Supplementary note: replacements in an 82-residue minibinder against a helix-turn-helix domain protein

A methionine in a target helix was the most distinctive residue of the site studied here, because four separate binder side chains met its long, flexible, nonpolar side chain. The target was the helix-turn-helix domain protein from Pirellulimonas nuda, a member of a fold family best known for binding DNA. Structures and outcomes alike were computed: the verdicts below follow predicted interface quality, not measured affinity.

Target sequence: MTVQPFTAMATALEELIAELRGVAERSRASLLDADDFAIELRCSTREIRRMDQAGLVPRPLRLGSKVRWRRDEVENWLRAGAPARPEWETLTAQKYGRPGGRP

Starting binder sequence: SNDTPEQREEKRRLREASRRAMLGFKAIGAALVSDLKAQLRREFAGTGDDEGLEALLSEADSLLAKSNRKVERIHADFAASL

Predicted starting complex, target first:
Amino acid sequence: MTVQPFTAMATALEELIAELRGVAERSRASLLDADDFAIELRCSTREIRRMDQAGLVPRPLRLGSKVRWRRDEVENWLRAGAPARPEWETLTAQKYGRPGGRP
Amino acid sequence: SNDTPEQREEKRRLREASRRAMLGFKAIGAALVSDLKAQLRREFAGTGDDEGLEALLSEADSLLAKSNRKVERIHADFAASL
Repeated sequence: MTVQPFTAMATALEELIAELRGVAERSRASLLDADDFAIELRCSTREIRRMDQAGLVPRPLRLGSKVRWRRDEVENWLRAGAPARPEWETLTAQKYGRPGGRP
Repeated sequence: SNDTPEQREEKRRLREASRRAMLGFKAIGAALVSDLKAQLRREFAGTGDDEGLEALLSEADSLLAKSNRKVERIHADFAASL
């Protein structure tokens, strides 16, 4: 046997690094923060926060000071003509399996 | 065994070097996964998406376990070939 174990082990580590980078990319691609959302709408981050307060964008995932939106939801919401939150939650109650507009 | 004393010592050195390499690569992989998991926890902090976070943490652990099995198999195969 003349296989170089160090080289083969390094290849296994390189494969792990690539797989972990994919996990990190999927996590970022799956969730938008207010800055990301502002880019999508070509507006300021402050305007995203104002619209969230006013119920003009989809309801974010939130806990504490951080808010996030699902990228797939934002894209679908834009395709639907960017309806206000009450209408959006009515349209999507079946799609996301969540209670619409819960206070 | 038909090995000379010199051949036995060389085989011991090679097995030891391979074992040390295996442990080193596993340690690097564990550190990379630990760093990724800390990053994921920071990114998901305050979002309330606990299921999404746990799925990604579990995937990172599974990928580390798969890599460790590969490195262990590479070592075992090399050691057995000597």

The methionine is target M9, met by binder residues M22, F25, V71 and I74. The starting minibinder laid two helices against the target. Helix 1 placed mostly nonpolar side chains, among them F25, I28, L32, V33 and L36, along a target surface running from F6 to A24. Helix 2 added nonpolar contacts of its own and a set of charged pairs: E59 with target R26, K66 with target E19, and K70 with target E15. Each variant below was compared with the best design up to that point, called the baseline, which at first was the starting design.

When Q39R+L63I was introduced into the baseline, predicted binding to the target was left essentially unchanged, and neither replacement was kept. Q39, in helix 1, had only grazed target A24, and R39 found no lasting partner. L63, in helix 2, had packed against target E19 and L20; I63 held both and also reached L16, as did the unchanged L32. Isoleucine and leucine are similar in size and equally nonpolar, which probably explains the small effect at that position.

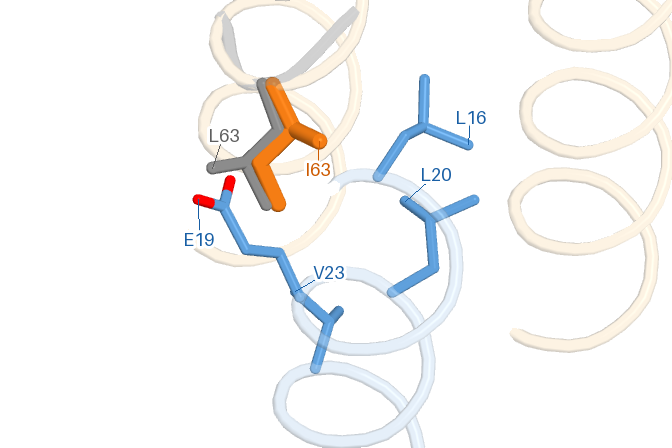
Close-up of L63I, with the old side chain in gray, the new one in orange and target residues L16, E19, L20 and V23 in blue. The close-ups each come from a single predicted structure, whose polar contacts are dashed; the text follows the consensus of the predictions, so the two can differ.

In simulations of the complex with the target, the L56W variant was predicted to bind more favorably than the baseline, and W56 was carried forward. L56, in helix 2, had packed against target V23 and S27. W56 kept both contacts and added R26. The likely reason is size: the broad aromatic side chain covers more of this mixed surface than leucine could, including the nonpolar part of the arginine.

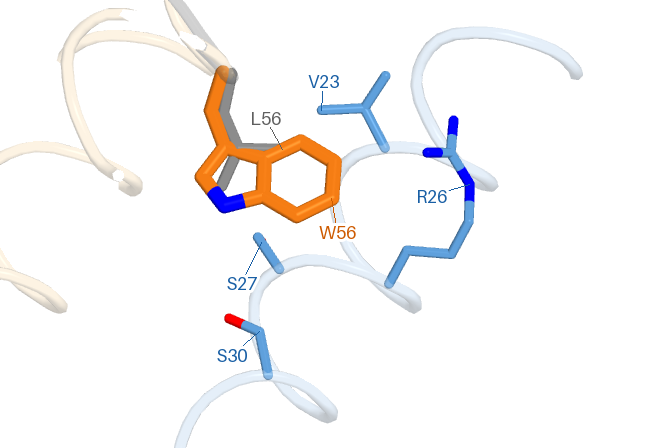
Close-up of L56W with target residues V23, R26, S27 and S30.

K70R, in helix 2 within the binding region, was predicted to have a neutral influence on binding to the target, so K70 stayed. Lysine had packed against target A12 and formed a salt bridge with target E15, and arginine did both as well. The shared positive charge plausibly accounts for the result. Elsewhere, binder D49 gained a contact with target L61, with no visible benefit.

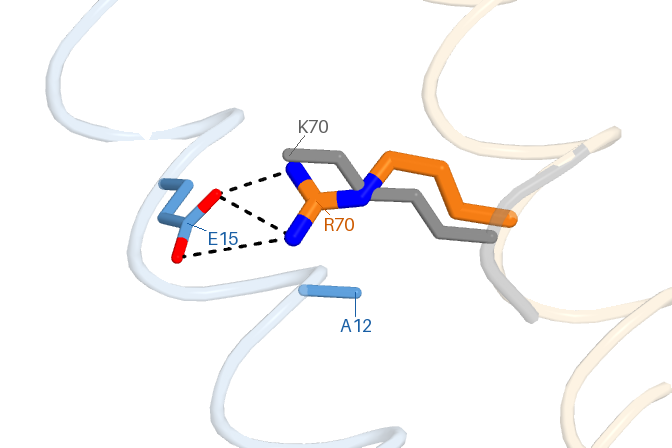
Close-up of K70R with target residues A12 and E15.

When I28L was introduced into the baseline, predicted binding was essentially unchanged, and I28 was retained. This helix 1 residue packed against target L13 before and after the replacement. The two side chains are isomers, equal in size and nonpolar character, so a nonpolar partner such as L13 probably accepts either.

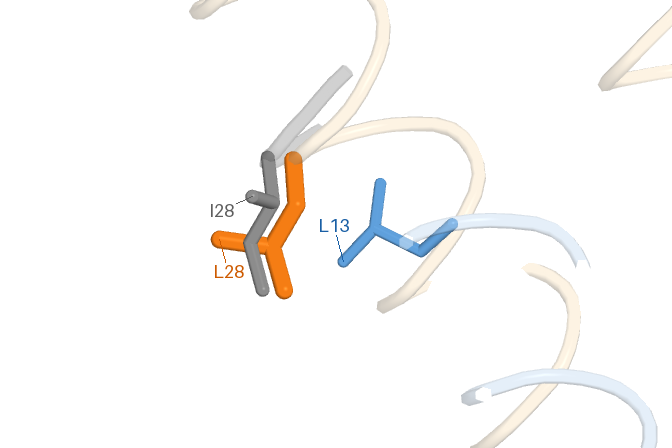
Close-up of I28L with target residue L13.

In simulations of the complex, the L63K variant was predicted to bind about as favorably as the baseline, which was left as it was. K63 still packed against target E19 and L20, and its positive charge added a salt bridge with E19. At the same time, K66 lost its own salt bridge with E19, and K70 lost its packing against A12. The new charged pair was probably offset by these losses, since one acidic residue had in effect changed partners.

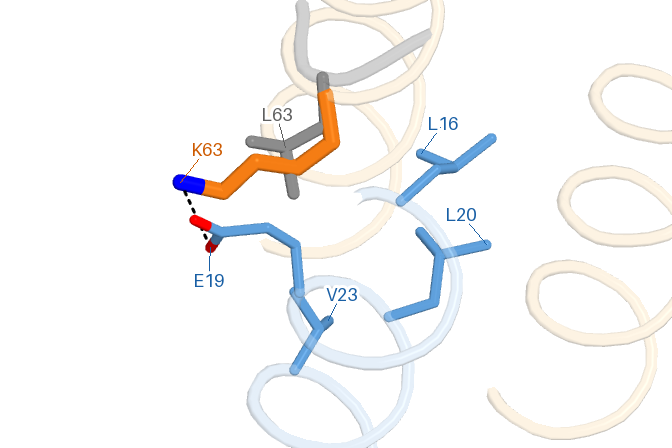
Close-up of L63K with target residues L16, E19, L20 and V23.

L36W, in helix 1 within the binding region, was predicted to disfavor binding to the target, and L36 was restored. Leucine had packed against target L20, V23 and A24. Tryptophan kept all three and added a hydrogen bond from its side chain to the backbone of L20, while V33 gained L16 and L63 lost L20. The contacts alone do not explain the decline; the much larger side chain may simply fit poorly in a place that leucine already filled.

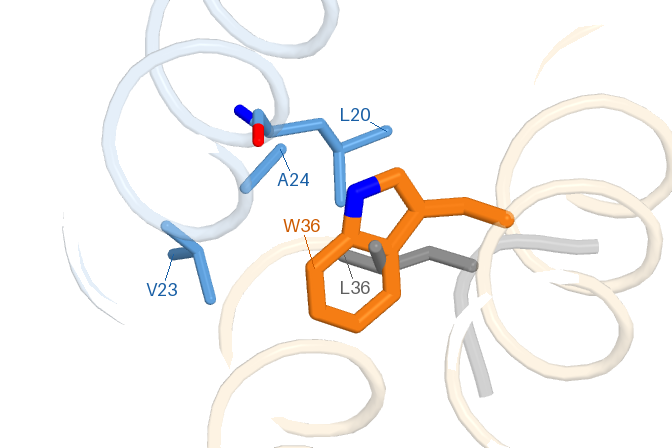
Close-up of L36W with target residues L20, V23 and A24.

When I74V was introduced into the baseline, predicted binding to the target stayed essentially the same, and I74 was kept. Near the end of helix 2, this residue packed against target P5, A8 and M9, and valine met the same three. The replacement removes one carbon and leaves the side chain nonpolar, a change apparently too small to matter here.

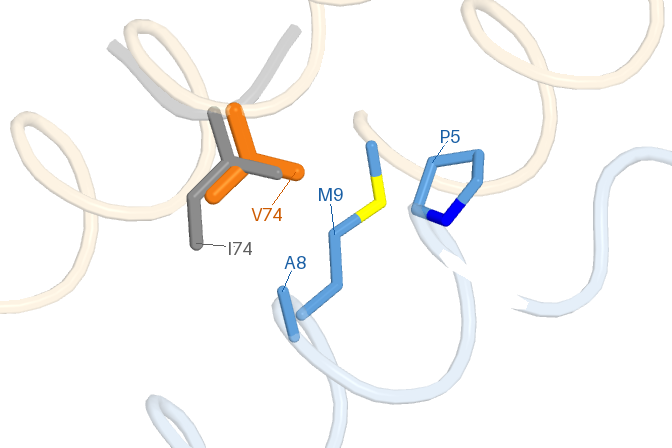
Close-up of I74V with target residues P5, A8 and M9.

In simulations of the complex, the F25D+W56D variant was predicted to bind less favorably than the baseline, and both replacements were dropped. F25, in helix 1, had packed against target F6, M9, A10 and L13; D25 kept only M9, although A21 picked up F6. W56 had covered V23, R26 and S27; D56 kept V23 and formed a salt bridge with target R102. Small, charged side chains probably suit these largely nonpolar contacts badly, but the pair does not show which loss mattered more.

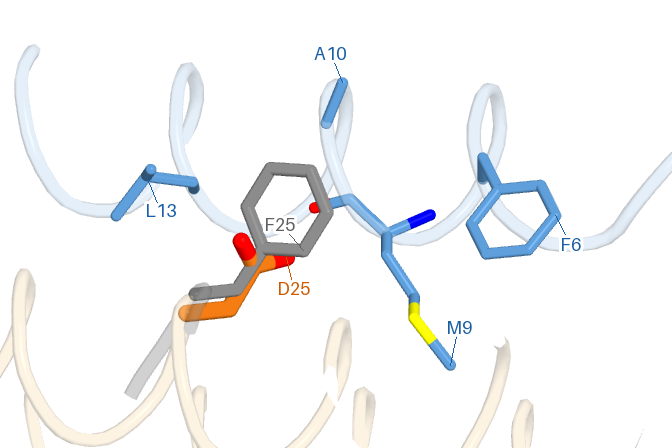
Close-up of F25D with target residues F6, M9, A10 and L13.

F44A+V71A, one replacement in each helix of the binding region, was predicted to disfavor binding to the target, and the baseline stood. F44, late in helix 1, had packed against target L31, and A44 made no lasting contact. V71, in helix 2, had packed against M9, and A71 only brushed it. Alanine offers less nonpolar surface at both positions, the likely cause, though their shares cannot be separated.

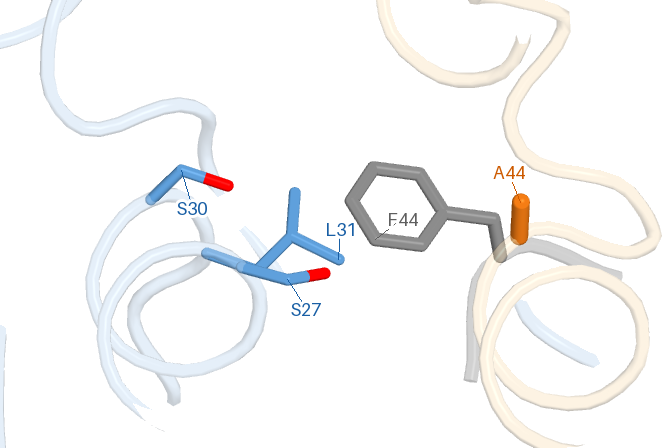
Close-up of F44A with target residues S27, S30 and L31.

When D49W+E54Y was introduced into the baseline, predicted binding to the target improved, and both replacements were carried forward. D49, in the loop between the helices, had packed against target R70 and formed a salt bridge with it. W49 gave up the charged pair but packed against S30, L31, L61 and R70. Position 54, in helix 2, had no lasting target contact as either glutamate or tyrosine. The wider nonpolar coverage by tryptophan is a plausible reason for the gain, but a contribution from Y54 cannot be excluded.

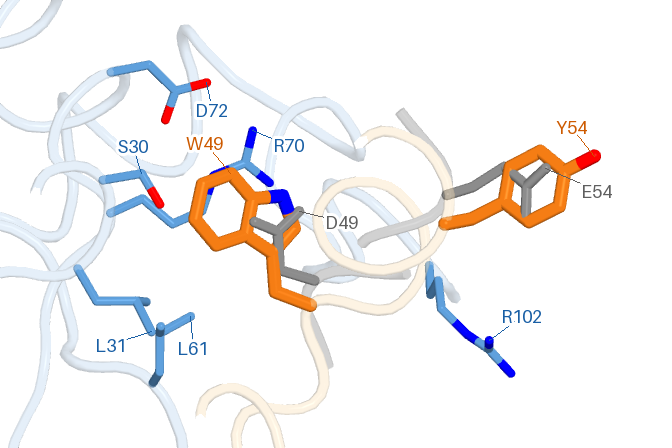
Close-up of D49W+E54Y with target residues S30, L31, L61, R70, D72 and R102.

In simulations of the complex, the E43D+W49D variant was predicted to bind less favorably than the new baseline, and neither replacement was kept. E43, in helix 1, had made a hydrogen bond to target S27; the shorter D43 lost it and only skimmed R28 and L31. D49 restored the salt bridge with R70 but gave up S30, L31 and L61. Both changes reduced contact, so the decline cannot be assigned to one of them.

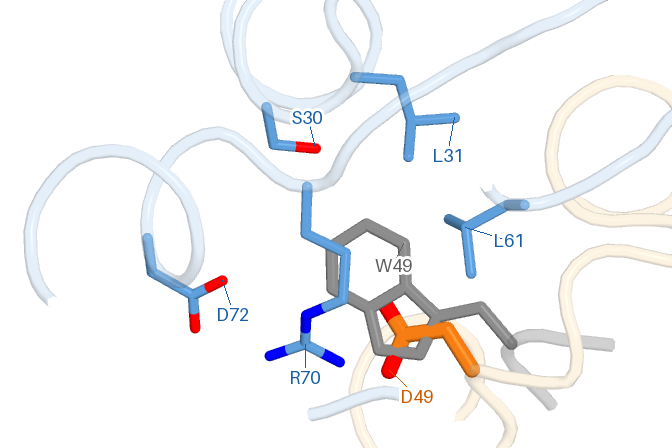
Close-up of W49D with target residues S30, L31, L61, R70 and D72.

F25I+W49Y, pairing a helix 1 position with the loop position, was predicted to disfavor binding to the target, and the baseline was unchanged. I25 kept M9 and L13 but lost F6 and A10. Y49 kept S30, L31 and R70 but lost L61. Nearby, F44 gained S27, while W56 gained S30 and lost R26. Both new side chains are smaller than those they replaced, which may explain the lost contacts, but the pair leaves their separate effects open.

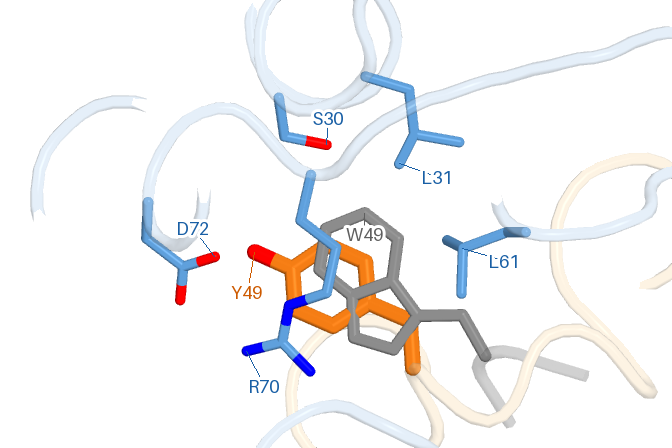
Close-up of W49Y with target residues S30, L31, L61, R70 and D72.

When L36Y was introduced into the baseline, predicted binding to the target was greatly weakened, and L36 stayed. Tyrosine still packed against L20, V23 and A24, and its side chain added a hydrogen bond to the backbone of A24. V33 gained L16, but W56 lost R26 and L63 lost L20. The local contacts again fail to account for the result. As with tryptophan here, a larger side chain carrying a polar group may be poorly accommodated.

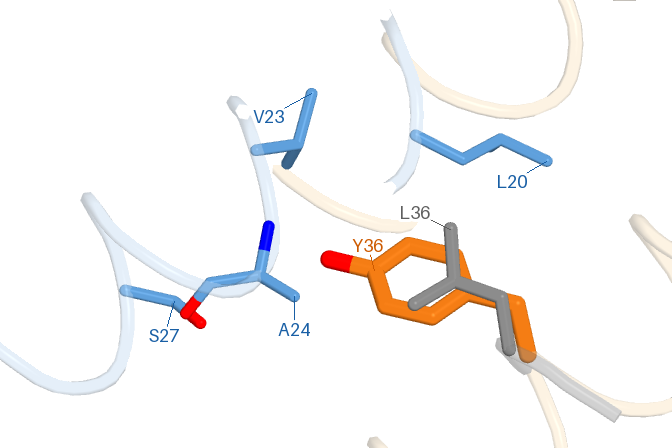
Close-up of L36Y with target residues L20, V23, A24 and S27.

In simulations of the complex, the T47P variant was predicted to bind far less favorably than the baseline, and T47 was retained. This loop residue had packed against target L61 and L63; P47 lost both and lay only loosely near Y96 and G97. F44 gained S27, and the backbone of G48 gained a hydrogen bond to R70, but W56 lost R26. Proline restricts the backbone, so the loop may no longer have been able to hold its earlier course.

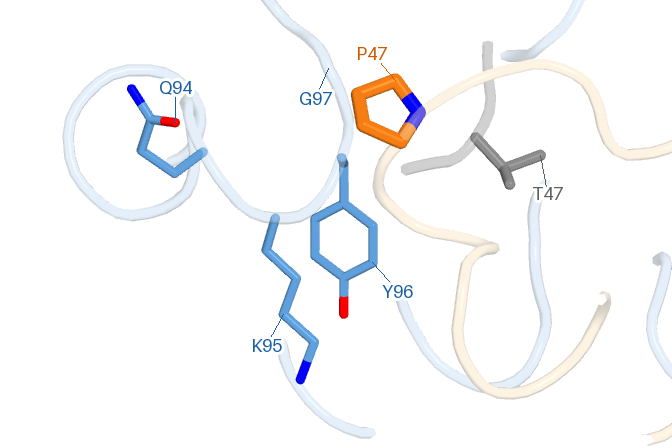
Close-up of T47P with target residues Q94, K95, Y96 and G97.

F25L, in helix 1 within the binding region, was predicted to have a neutral influence on binding to the target, and F25 was kept. Leucine packed against M9 and L13 but not against F6 or A10, both of which phenylalanine had reached. Leucine is smaller yet still nonpolar, and that character seems to be enough at this position.

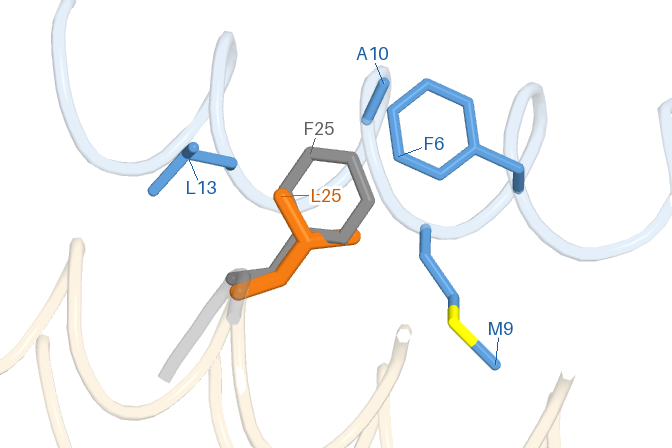
Close-up of F25L with target residues F6, M9, A10 and L13.

When F78L was introduced into the baseline, predicted binding to the target was essentially unchanged, and F78 remained. At the far end of helix 2, phenylalanine had packed against target P5 alone, and leucine did the same. An aromatic ring appears unnecessary for this single nonpolar contact.

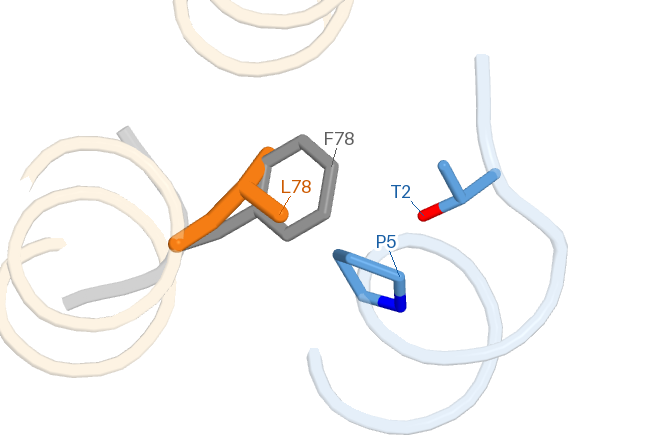
Close-up of F78L with target residues T2 and P5.

In simulations of the complex, the S18Q variant was predicted to bind about as favorably as the baseline, and S18 was not replaced. Serine, early in helix 1, had only grazed target P5 and M9, whereas the longer glutamine packed against both. In the loop, T47 lost its contact with L63. A polar side chain probably gains little from nonpolar neighbors, even when it is long enough to reach them.

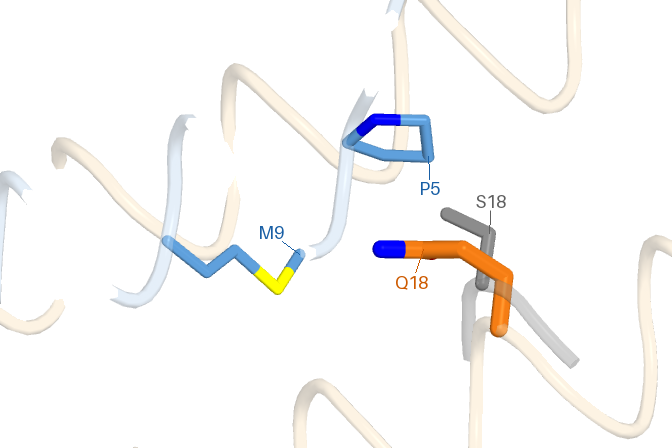
Close-up of S18Q with target residues P5 and M9.

G29M+W49H, again joining helix 1 and the loop, was predicted to disfavor binding to the target strongly, and neither replacement was adopted. G29 had lightly touched L13 and L16, and M29 packed against both. H49 lost S30, L31, L61 and R70, keeping only faint contact with K95 and G97, and L63 lost L20. The lost loop contacts are a plausible cause, but the bulk added at position 29 could also have contributed.

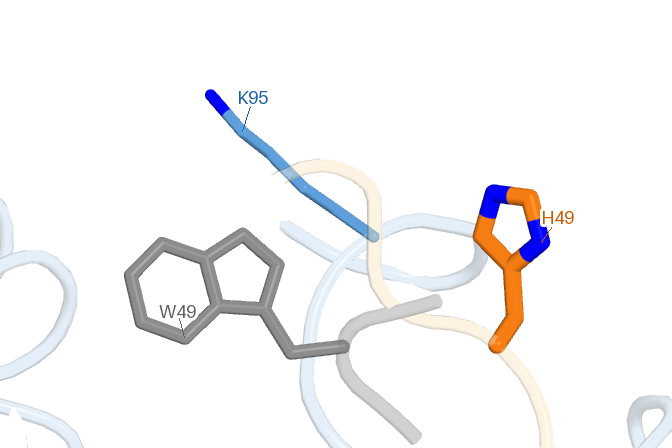
Close-up of W49H with target residue K95.

When I28L was introduced again, this time into the baseline carrying W49, Y54 and W56, predicted binding to the target was once more essentially unchanged, and I28 stayed. The contact with L13 was again preserved. The similarity of the two side chains remains the simplest explanation.

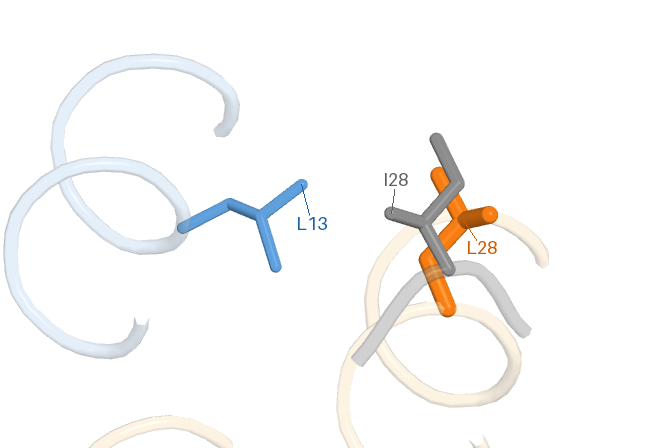
Close-up of I28L with target residue L13.

The best design overall was therefore the starting binder with L56W+D49W+E54Y, predicted to bind better than the starting design.

Final binder sequence: SNDTPEQREEKRRLREASRRAMLGFKAIGAALVSDLKAQLRREFAGTGWDEGLYAWLSEADSLLAKSNRKVERIHADFAASL

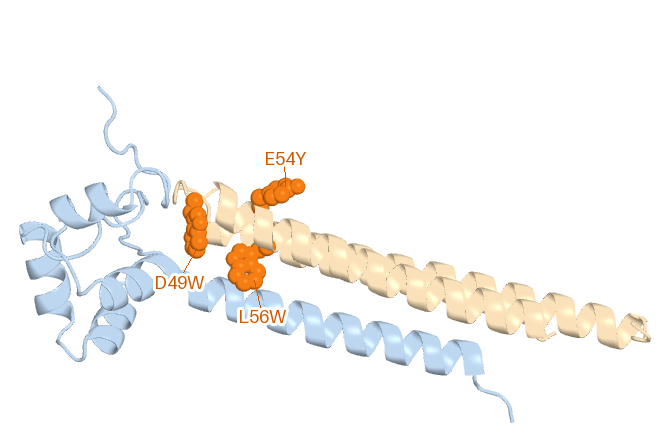
The whole final complex, with the target in pale blue, the binder in pale orange and the side chains that differ from the start as orange spheres.

Taken together, the predictions favored a binder that covers this target with nonpolar side chains and places charge only where an opposite charge waits. At position 56, facing target V23, R26 and S27, tryptophan was favored over leucine, the clearest lesson because that replacement was tested alone. At position 49, facing S30, L31, L61 and R70, tryptophan was part of an improvement, and aspartate, tyrosine and histidine each appeared in weaker variants. Every one of those tests included a second replacement, so the preference is likely rather than proven.

Position 36, against L20, V23 and A24, called for leucine; both larger aromatics were predicted to be worse despite added hydrogen bonds. T47, beside L61 and L63, should not become proline. Position 25 needed a nonpolar side chain, and leucine served as well as phenylalanine, while aspartate appeared only in a weaker pair. Positions 28, 74 and 78 tolerated close nonpolar substitutes facing L13, the P5, A8 and M9 patch, and P5 respectively. Trimming F44 and V71 to alanine together was unfavorable, so keeping nonpolar bulk at both is the cautious choice.

Position 70 needed a positive charge opposite E15, and lysine or arginine supplied it equally well. At position 63, leucine and lysine were about equal, and isoleucine was tolerated alongside Q39R; a second lysine near E19 brought no gain while K66 was already there. More generally, an added contact or hydrogen bond did not guarantee a better prediction. The features to avoid were oversized side chains at position 36, proline at position 47 and, with less certainty, the loss of broad aromatic cover at position 49.